Engineer: The target is a DUF659 domain-containing protein from Pancrustacea: MIHVTCLAHGLQRVAETVRFTYANVNTMISSVKKVFLKAPSRLQLFREIAVGIPLPPTPIITRWGTWIEAANYYAENFEVIKDVFNQLDPEESQSIKEAQSILRKKGIKEDLIFIRGNLACISVAITKLEERGLPLQKNISITEEVVSSLSELKKGTSLVN

The starting design is a 90-residue minibinder: SPDLDRLIDRIDREFNRAKREFLRAYRRRGDPEARELYRQMRRVDRRFRRVIREYRRLAREGRDERRQAQLVVIARLLLFMMELLAAQIQ

Backbone model:
Amino acid sequence: MIHVTCLAHGLQRVAETVRFTYANVNTMISSVKKVFLKAPSRLQLFREIAVGIPLPPTPIITRWGTWIEAANYYAENFEVIKDVFNQLDPEESQSIKEAQSILRKKGIKEDLIFIRGNLACISVAITKLEERGLPLQKNISITEEVVSSLSELKKGTSLVN
Amino acid sequence: SPDLDRLIDRIDREFNRAKREFLRAYRRRGDPEARELYRQMRRVDRRFRRVIREYRRLAREGRDERRQAQLVVIARLLLFMMELLAAQIQ
Repeated sequence: MIHVTCLAHGLQRVAETVRFTYANVNTMISSVKKVFLKAPSRLQLFREIAVGIPLPPTPIITRWGTWIEAANYYAENFEVIKDVFNQLDPEESQSIKEAQSILRKKGIKEDLIFIRGNLACISVAITKLEERGLPLQKNISITEEVVSSLSELKKGTSLVN
Repeated sequence: SPDLDRLIDRIDREFNRAKREFLRAYRRRGDPEARELYRQMRRVDRRFRRVIREYRRLAREGRDERRQAQLVVIARLLLFMMELLAAQIQ
């Protein structure tokens, strides 16, 4: 028997938990995007400094994989993004000041790296779980693989001892 | 953090509810498939309790905020697993 409504709800709650847990990353993604909204001169500056790097993505809130992709973008390009913001005047707007503040927050880069290295598997797992017709035991197995990956325990020191 | 503490408490309550739903359905079964699901449920339950204890210890000590965040995500995934088991046993 397929429990499509239960599965979809559970997946949405996992995604919400991830975004809430990494709230500083979530704030960074939105703050940086705000600086470039309706700001042609800032976009031009970005293109001049961050040569060959696409503009920061705008995640779609109902498509949680786009949040992971945005986090990955910032993990990949963190230092270039900081360089761009070092060229911006924080007194020009509150959005610049807020973005500079969150980009400087201790641990933000490490959180981005953790998300890229570990939570990408959640995005892959969600895509698999959205396939129609999977047996529920397969869904449990997919989820268990993600939990094992995230536990960071080496063999012989697992939580199951 | 107070925000993560509230989230973990909600996850814990939801987990216990899903476990009760599983056990209610299990009482009406006596087949080998149900017994296998019970073993899976017990393993998930032990992992969940360990995760909750570790989170609360770190939160009380004010230590290792990155690990606290990891444990919240793991707890939510274990809750998801318990929900799937509760659905399977019905």

How does it sit?

Analyst: All structures and outcomes here are computed, not measured. The binder's third helix lays Val73, Leu77, Phe80, Met81 and Leu84 along a largely hydrophobic target surface that includes Val14, Val18, Ile140 and Val147. Its Arg66 forms a salt bridge with target Asp111. Helix 1 touches target Phe20, while Arg47 in helix 2 pairs with target Glu144.

Engineer: Suppose the binder carries Arg66→His/Val72→Ala. Would it bind more poorly?

Analyst: Yes, it is predicted to. In helix 3, histidine replaces the salt bridge to target Asp111 with a hydrogen bond, while position 72 only grazes the target either way. The lost charge pair is the likelier cause.

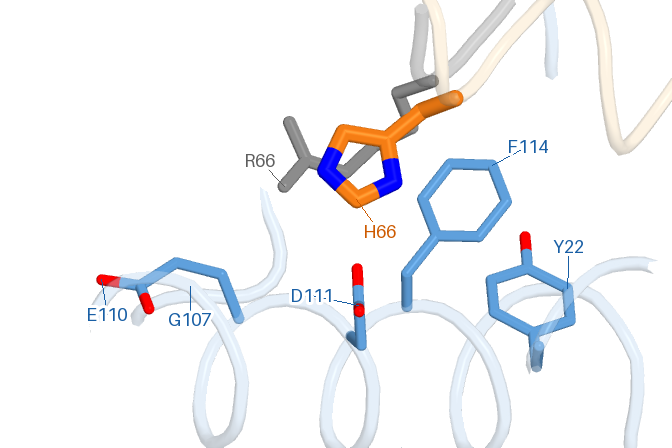
Arg66→His near target Asp111 and Phe114, with the old side chain gray, the new orange and target residues blue. Here and below, any dashes link polar atoms that lie close in one sampled model; the discussion ignores those that don't recur across predictions.

Engineer: What would you expect from Arg67→Tyr/Arg76→Ser?

Analyst: Expect stronger binding, probably. Tyr67 rests on target Leu159, where arginine made little contact. Ser76 keeps only target Thr17, and binder Leu79 now meets target Arg13. Aromatic packing may help, as may removing a positive charge beside Arg13. This mutant becomes the baseline.

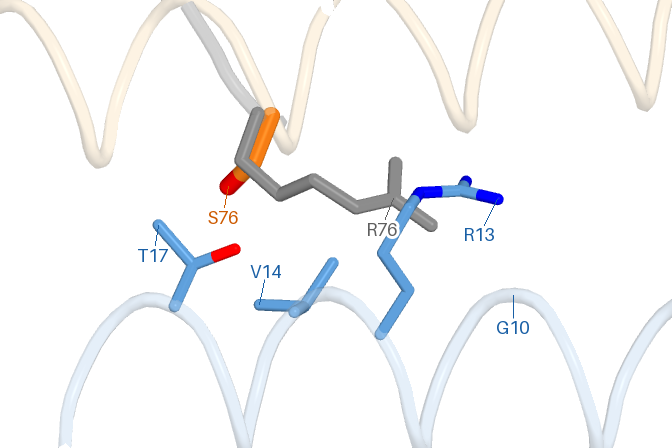
Arg76→Ser near target Arg13, Val14 and Thr17.

Engineer: Is Val73→Ile/Met81→Leu likely to harm binding?

Analyst: No, it is predicted to help. Ile73 keeps target Val18, and Leu81 adds target Ile140 to Thr143 and Glu144. Some contacts elsewhere disappear, but together these side chains may fit the hydrophobic surface better. Both changes join the baseline.

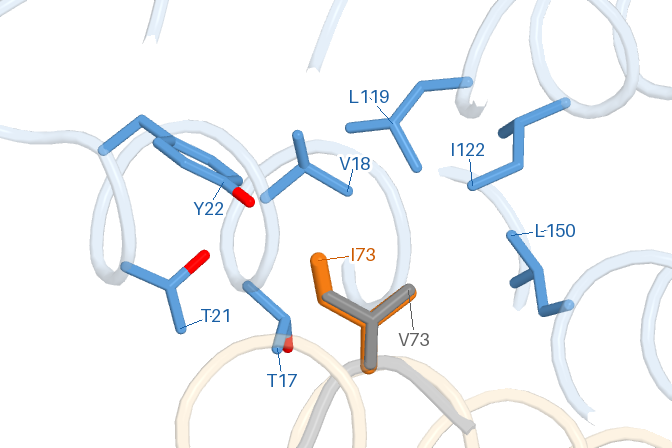
Val73→Ile near target Val18, Leu119 and Ile122.

Engineer: Tag Leu7→Asp/Ala69→Arg as better, worse or a tie.

Analyst: A predicted tie. Arg69 gains a salt bridge to target Asp111 and a hydrogen bond to the Thr21 backbone, but binder positions 4 and 7 lose target Phe20. Gain and loss may cancel, and the baseline stays.

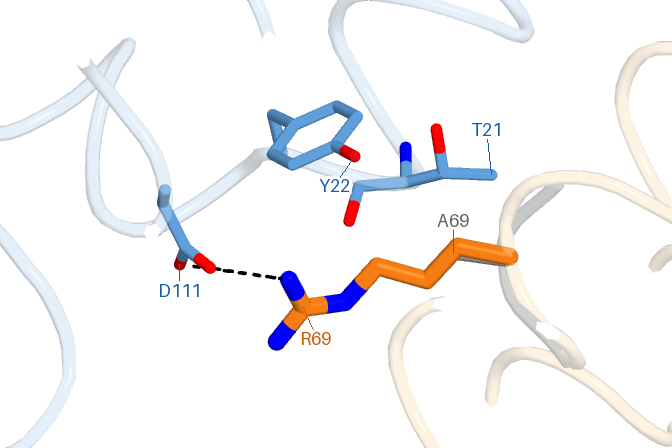
Ala69→Arg near target Thr21, Tyr22 and Asp111.

Engineer: With Ala69→Val/Ile73→Leu, would it be a poorer binder?

Analyst: Yes, poorer in the prediction. Val69 adds target Tyr22, and Leu73 adds target Thr17 and Leu119, yet binder Leu4, Val72 and Leu85 lose contacts. The new shapes may disturb how the helices sit.

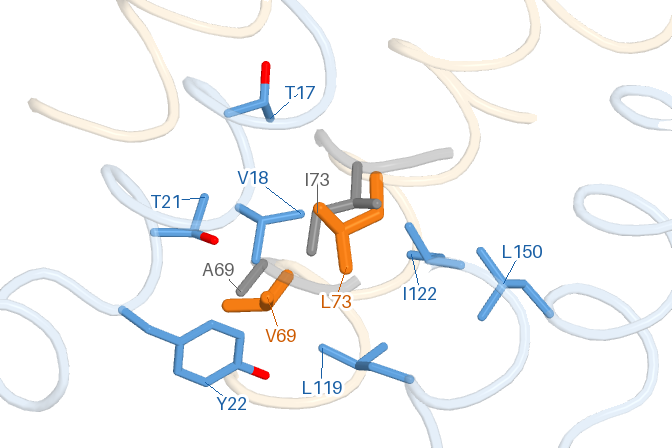
Ala69→Val/Ile73→Leu near target Val18, Tyr22 and Leu119.

Engineer: What should I expect from Glu54→Tyr/Leu78→Tyr?

Analyst: Expect weaker binding. Tyr54 in helix 2 only brushes target Leu159, and Tyr78 meets target Val147 as leucine did. Binder Leu81 and Leu85 lose contacts, suggesting the extra bulk unsettles nearby packing.

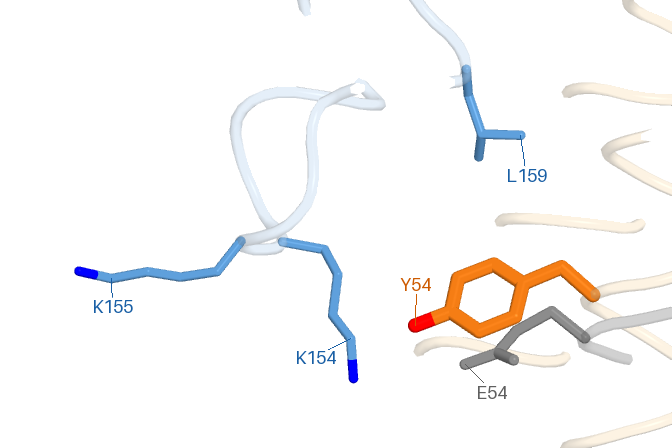
Glu54→Tyr near target Lys154, Lys155 and Leu159.

Engineer: Is Asp3→Glu/Leu84→Tyr likely to be harmful?

Analyst: Yes, the predicted loss is large. Glu3 retains target Phe20. Tyr84 hydrogen-bonds to target Asn139 and reaches His3 and Leu136, but leaves target Leu7. Its larger, polar-tipped ring may fit poorly despite the added contacts.

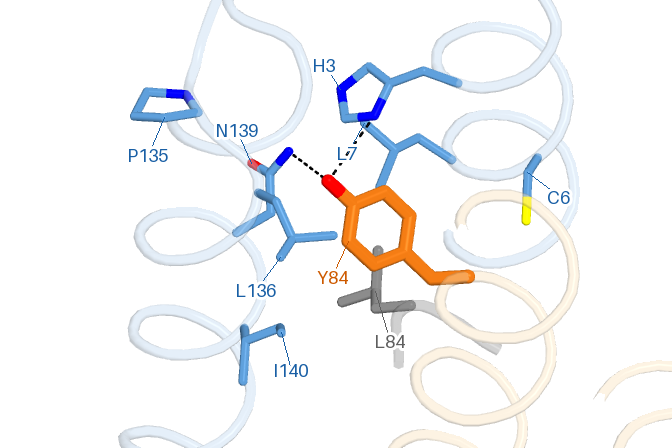
Leu84→Tyr near target His3, Leu7 and Asn139.

Engineer: Better, worse or a tie for Ala69→Leu/Leu79→Ile?

Analyst: A tie, as modelled. Leu69 adds target Tyr22, and Ile79 stays against target Arg13. Both positions seem to tolerate these nonpolar replacements, but neither change is kept.

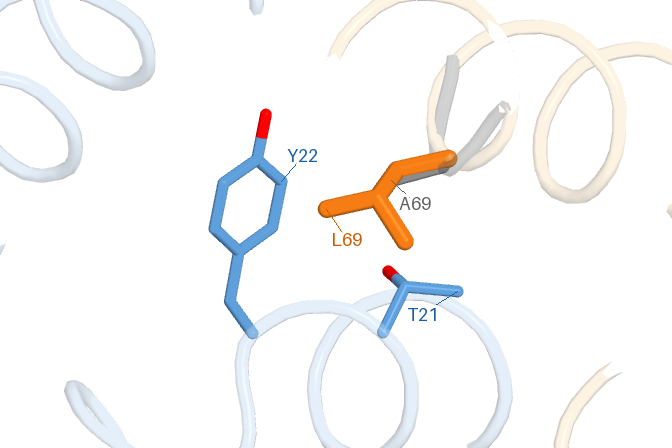
Ala69→Leu near target Thr21 and Tyr22.

Engineer: Suppose Leu77→Lys/Leu85→Phe were present. Would binding suffer?

Analyst: Yes, it is predicted to be far poorer. The binder cannot be placed reliably, so its new contacts are unknown. Baseline Leu77 lies against target Val14, Val146 and Val147, where burying a charge should be costly. Enlarging Leu85 beside target Ile140 could also contribute.

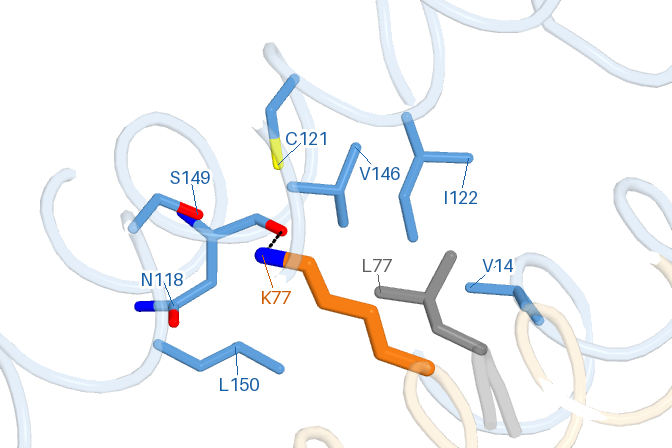
Leu77→Lys with target Val14, Ile122 and Val146.

Engineer: What would you expect with Arg47→Glu/Glu54→Asp?

Analyst: Expect much weaker binding, again without a trustworthy arrangement of the complex. Baseline Arg47 touches target Val147, while Glu54 has no lasting partner. Repulsion between Glu47 and target Glu144 is one possibility.

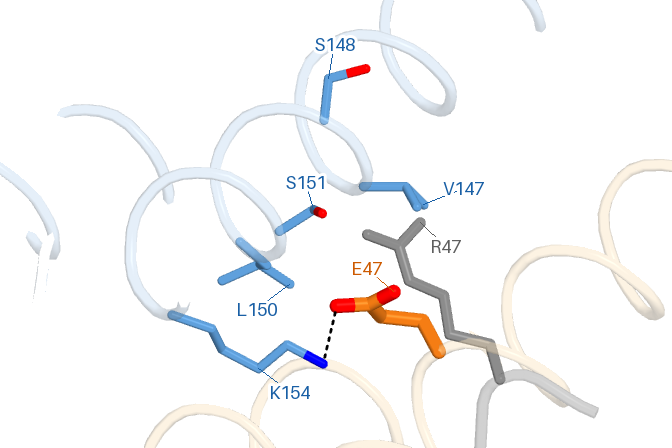
Arg47→Glu with target Val147, Ser148 and Ser151.

Engineer: Is Arg47→Ser/Leu85→Ile likely to hurt?

Analyst: Yes, the prediction is worse. Ser47 loses target Val147, and Ile85 scarcely reaches target Ile140. Reduced packing at either position could explain it.

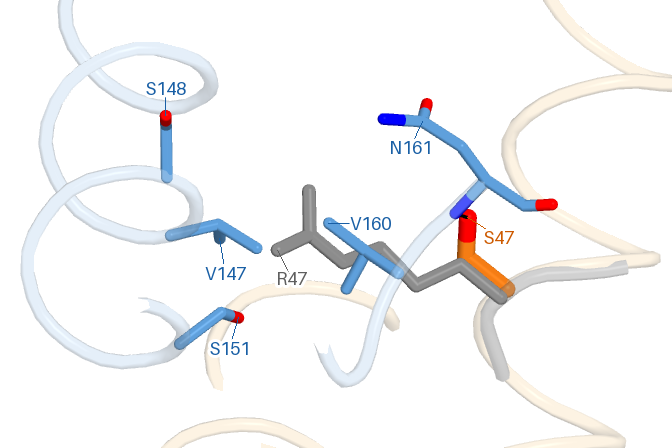
Arg47→Ser near target Val147, Ser148 and Ser151.

Engineer: How would you tag Arg66→Ala/Tyr67→Arg?

Analyst: Worse, by prediction. Ala66 gives up the salt bridge to target Asp111 and the contacts with Glu110 and Phe114. Position 67 moves from target Lys155 to Lys154. Losing Arg66 plausibly matters, though the tyrosine goes too.

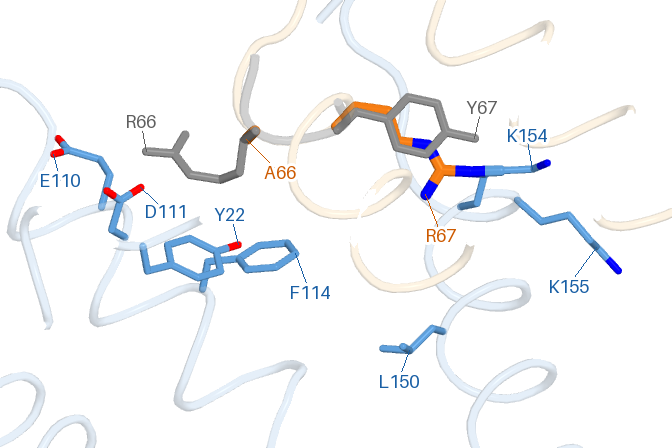
Arg66→Ala/Tyr67→Arg near target Asp111, Phe114 and Lys154.

Engineer: Would Arg47→Lys/Leu77→Arg make a poorer binder?

Analyst: Yes, far poorer as modelled, and the binder shifts. Arg77 leaves the target's valines and hydrogen-bonds to Asn118 and nearby backbone, while Lys47 trades target Val147 for Ser151. As with lysine at 77, a charge seems a poor substitute for hydrophobic packing.

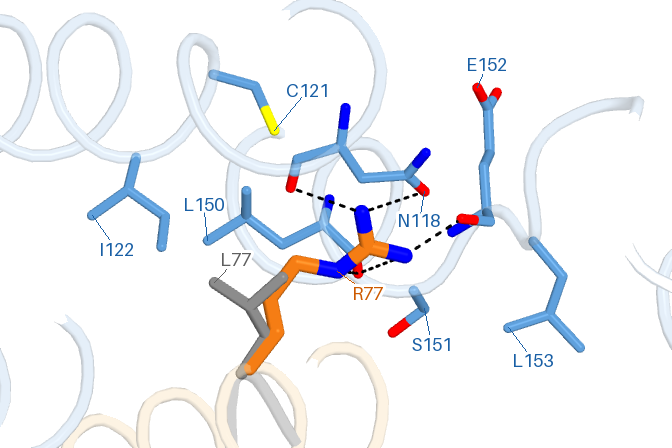
Leu77→Arg near target Asn118 and Leu150, with the old binder overlaid on the new pose.

Engineer: What do you expect from Arg66→Lys/Ala69→Glu?

Analyst: Expect much weaker binding. Lys66 keeps the salt bridge to target Asp111 but loses Glu110 and Phe114, and Glu69 brings a negative charge close to that aspartate. Repulsion and lost packing probably combine.

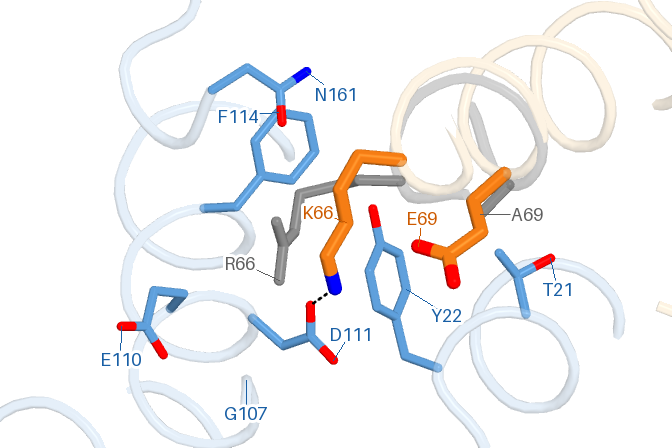
Arg66→Lys/Ala69→Glu near target Glu110, Asp111 and Phe114.

Engineer: Is Arg57→Ile/Leu79→Asp likely to be harmful?

Analyst: Yes, harm is predicted. Ile57 removes a positive charge near target Lys155, but Asp79 hardly touches target Arg13. Leucine's packing on that arginine may be worth more than an opposite charge that forms no salt bridge.

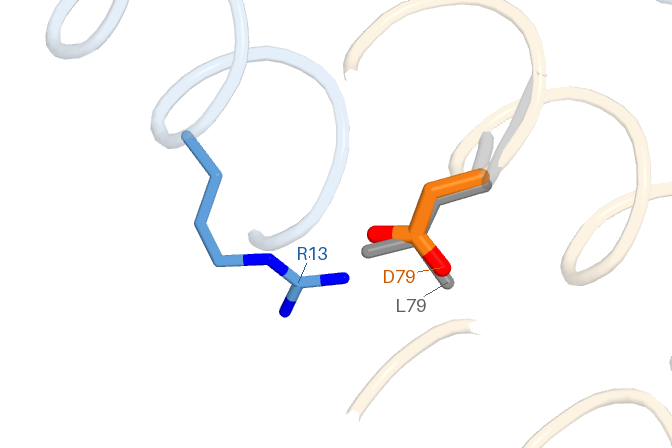
Leu79→Asp near target Arg13.

Engineer: Tag Asp3→Met/Ile73→Leu: better, worse or a tie?

Analyst: Worse, as computed. Met3 keeps target Phe20, and Leu73 again adds target Thr17 and Leu119 while binder Leu4 and Val72 lose contacts. The repetition suggests isoleucine's shape suits position 73 better, though leucine never appears as a lone change.

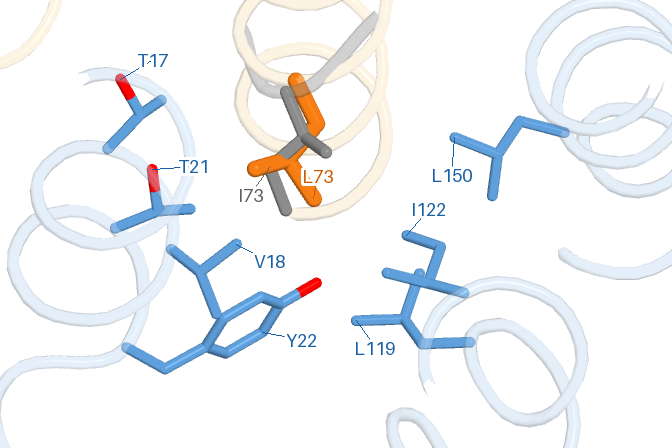
Ile73→Leu near target Thr17, Val18 and Leu119.

Engineer: Suppose it carries Glu65→Arg/Gln88→Lys. Would it bind more poorly?

Analyst: No, it is predicted to bind better. Arg65 forms a salt bridge with target Asp111, where glutamate had no stable contact. At the other end of helix 3, Lys88 keeps target Leu136 and adds Gln137 and Ile140. Either change could help, and both are kept.

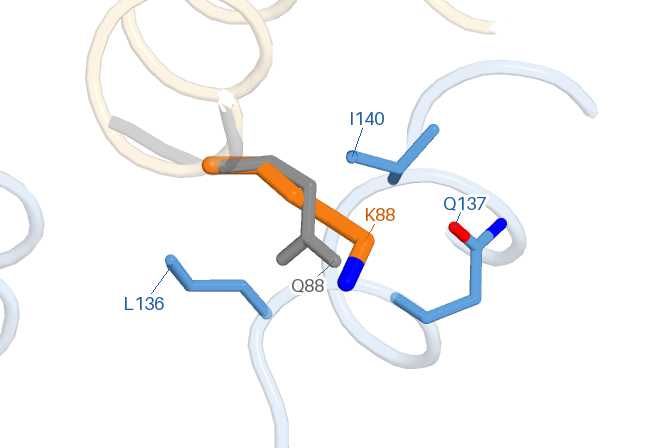
Gln88→Lys near target Leu136, Gln137 and Ile140.

Engineer: Which design comes out best overall?

Analyst: That mutant, which carries Glu65→Arg/Arg67→Tyr/Val73→Ile/Arg76→Ser/Met81→Leu/Gln88→Lys. It is predicted to bind far better than the start, with a confidently modelled interface: SPDLDRLIDRIDREFNRAKREFLRAYRRRGDPEARELYRQMRRVDRRFRRVIREYRRLAREGRDRRYQAQLVIIASLLLFLMELLAAKIQ

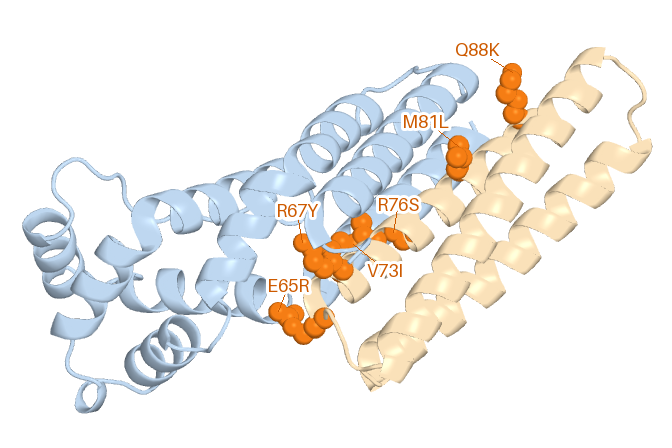
The final complex, with the target pale blue, the binder pale orange and changed side chains as orange spheres.

Engineer: What does this target want from a binder?

Analyst: The predictions favor a hydrophobic face on helix 3: Ile73 against target Val18, Leu77 among the target's valines, Phe80 against target Leu7 and Leu11, and Leu81 and Leu84 on target Ile140. Around it, they favor arginines at binder positions 65 and 66 for target Asp111, Tyr67 by target Leu159, and a small Ser76 with Leu79 against target Arg13. The long side chains of binder Arg47 and Lys88 add packing at the edges.

They disfavor a positive charge at binder position 77, acids at 47, 69 or 79, tyrosine at 78 or 84, and leucine at 73. The changes all come in pairs, so each single-residue preference is an inference.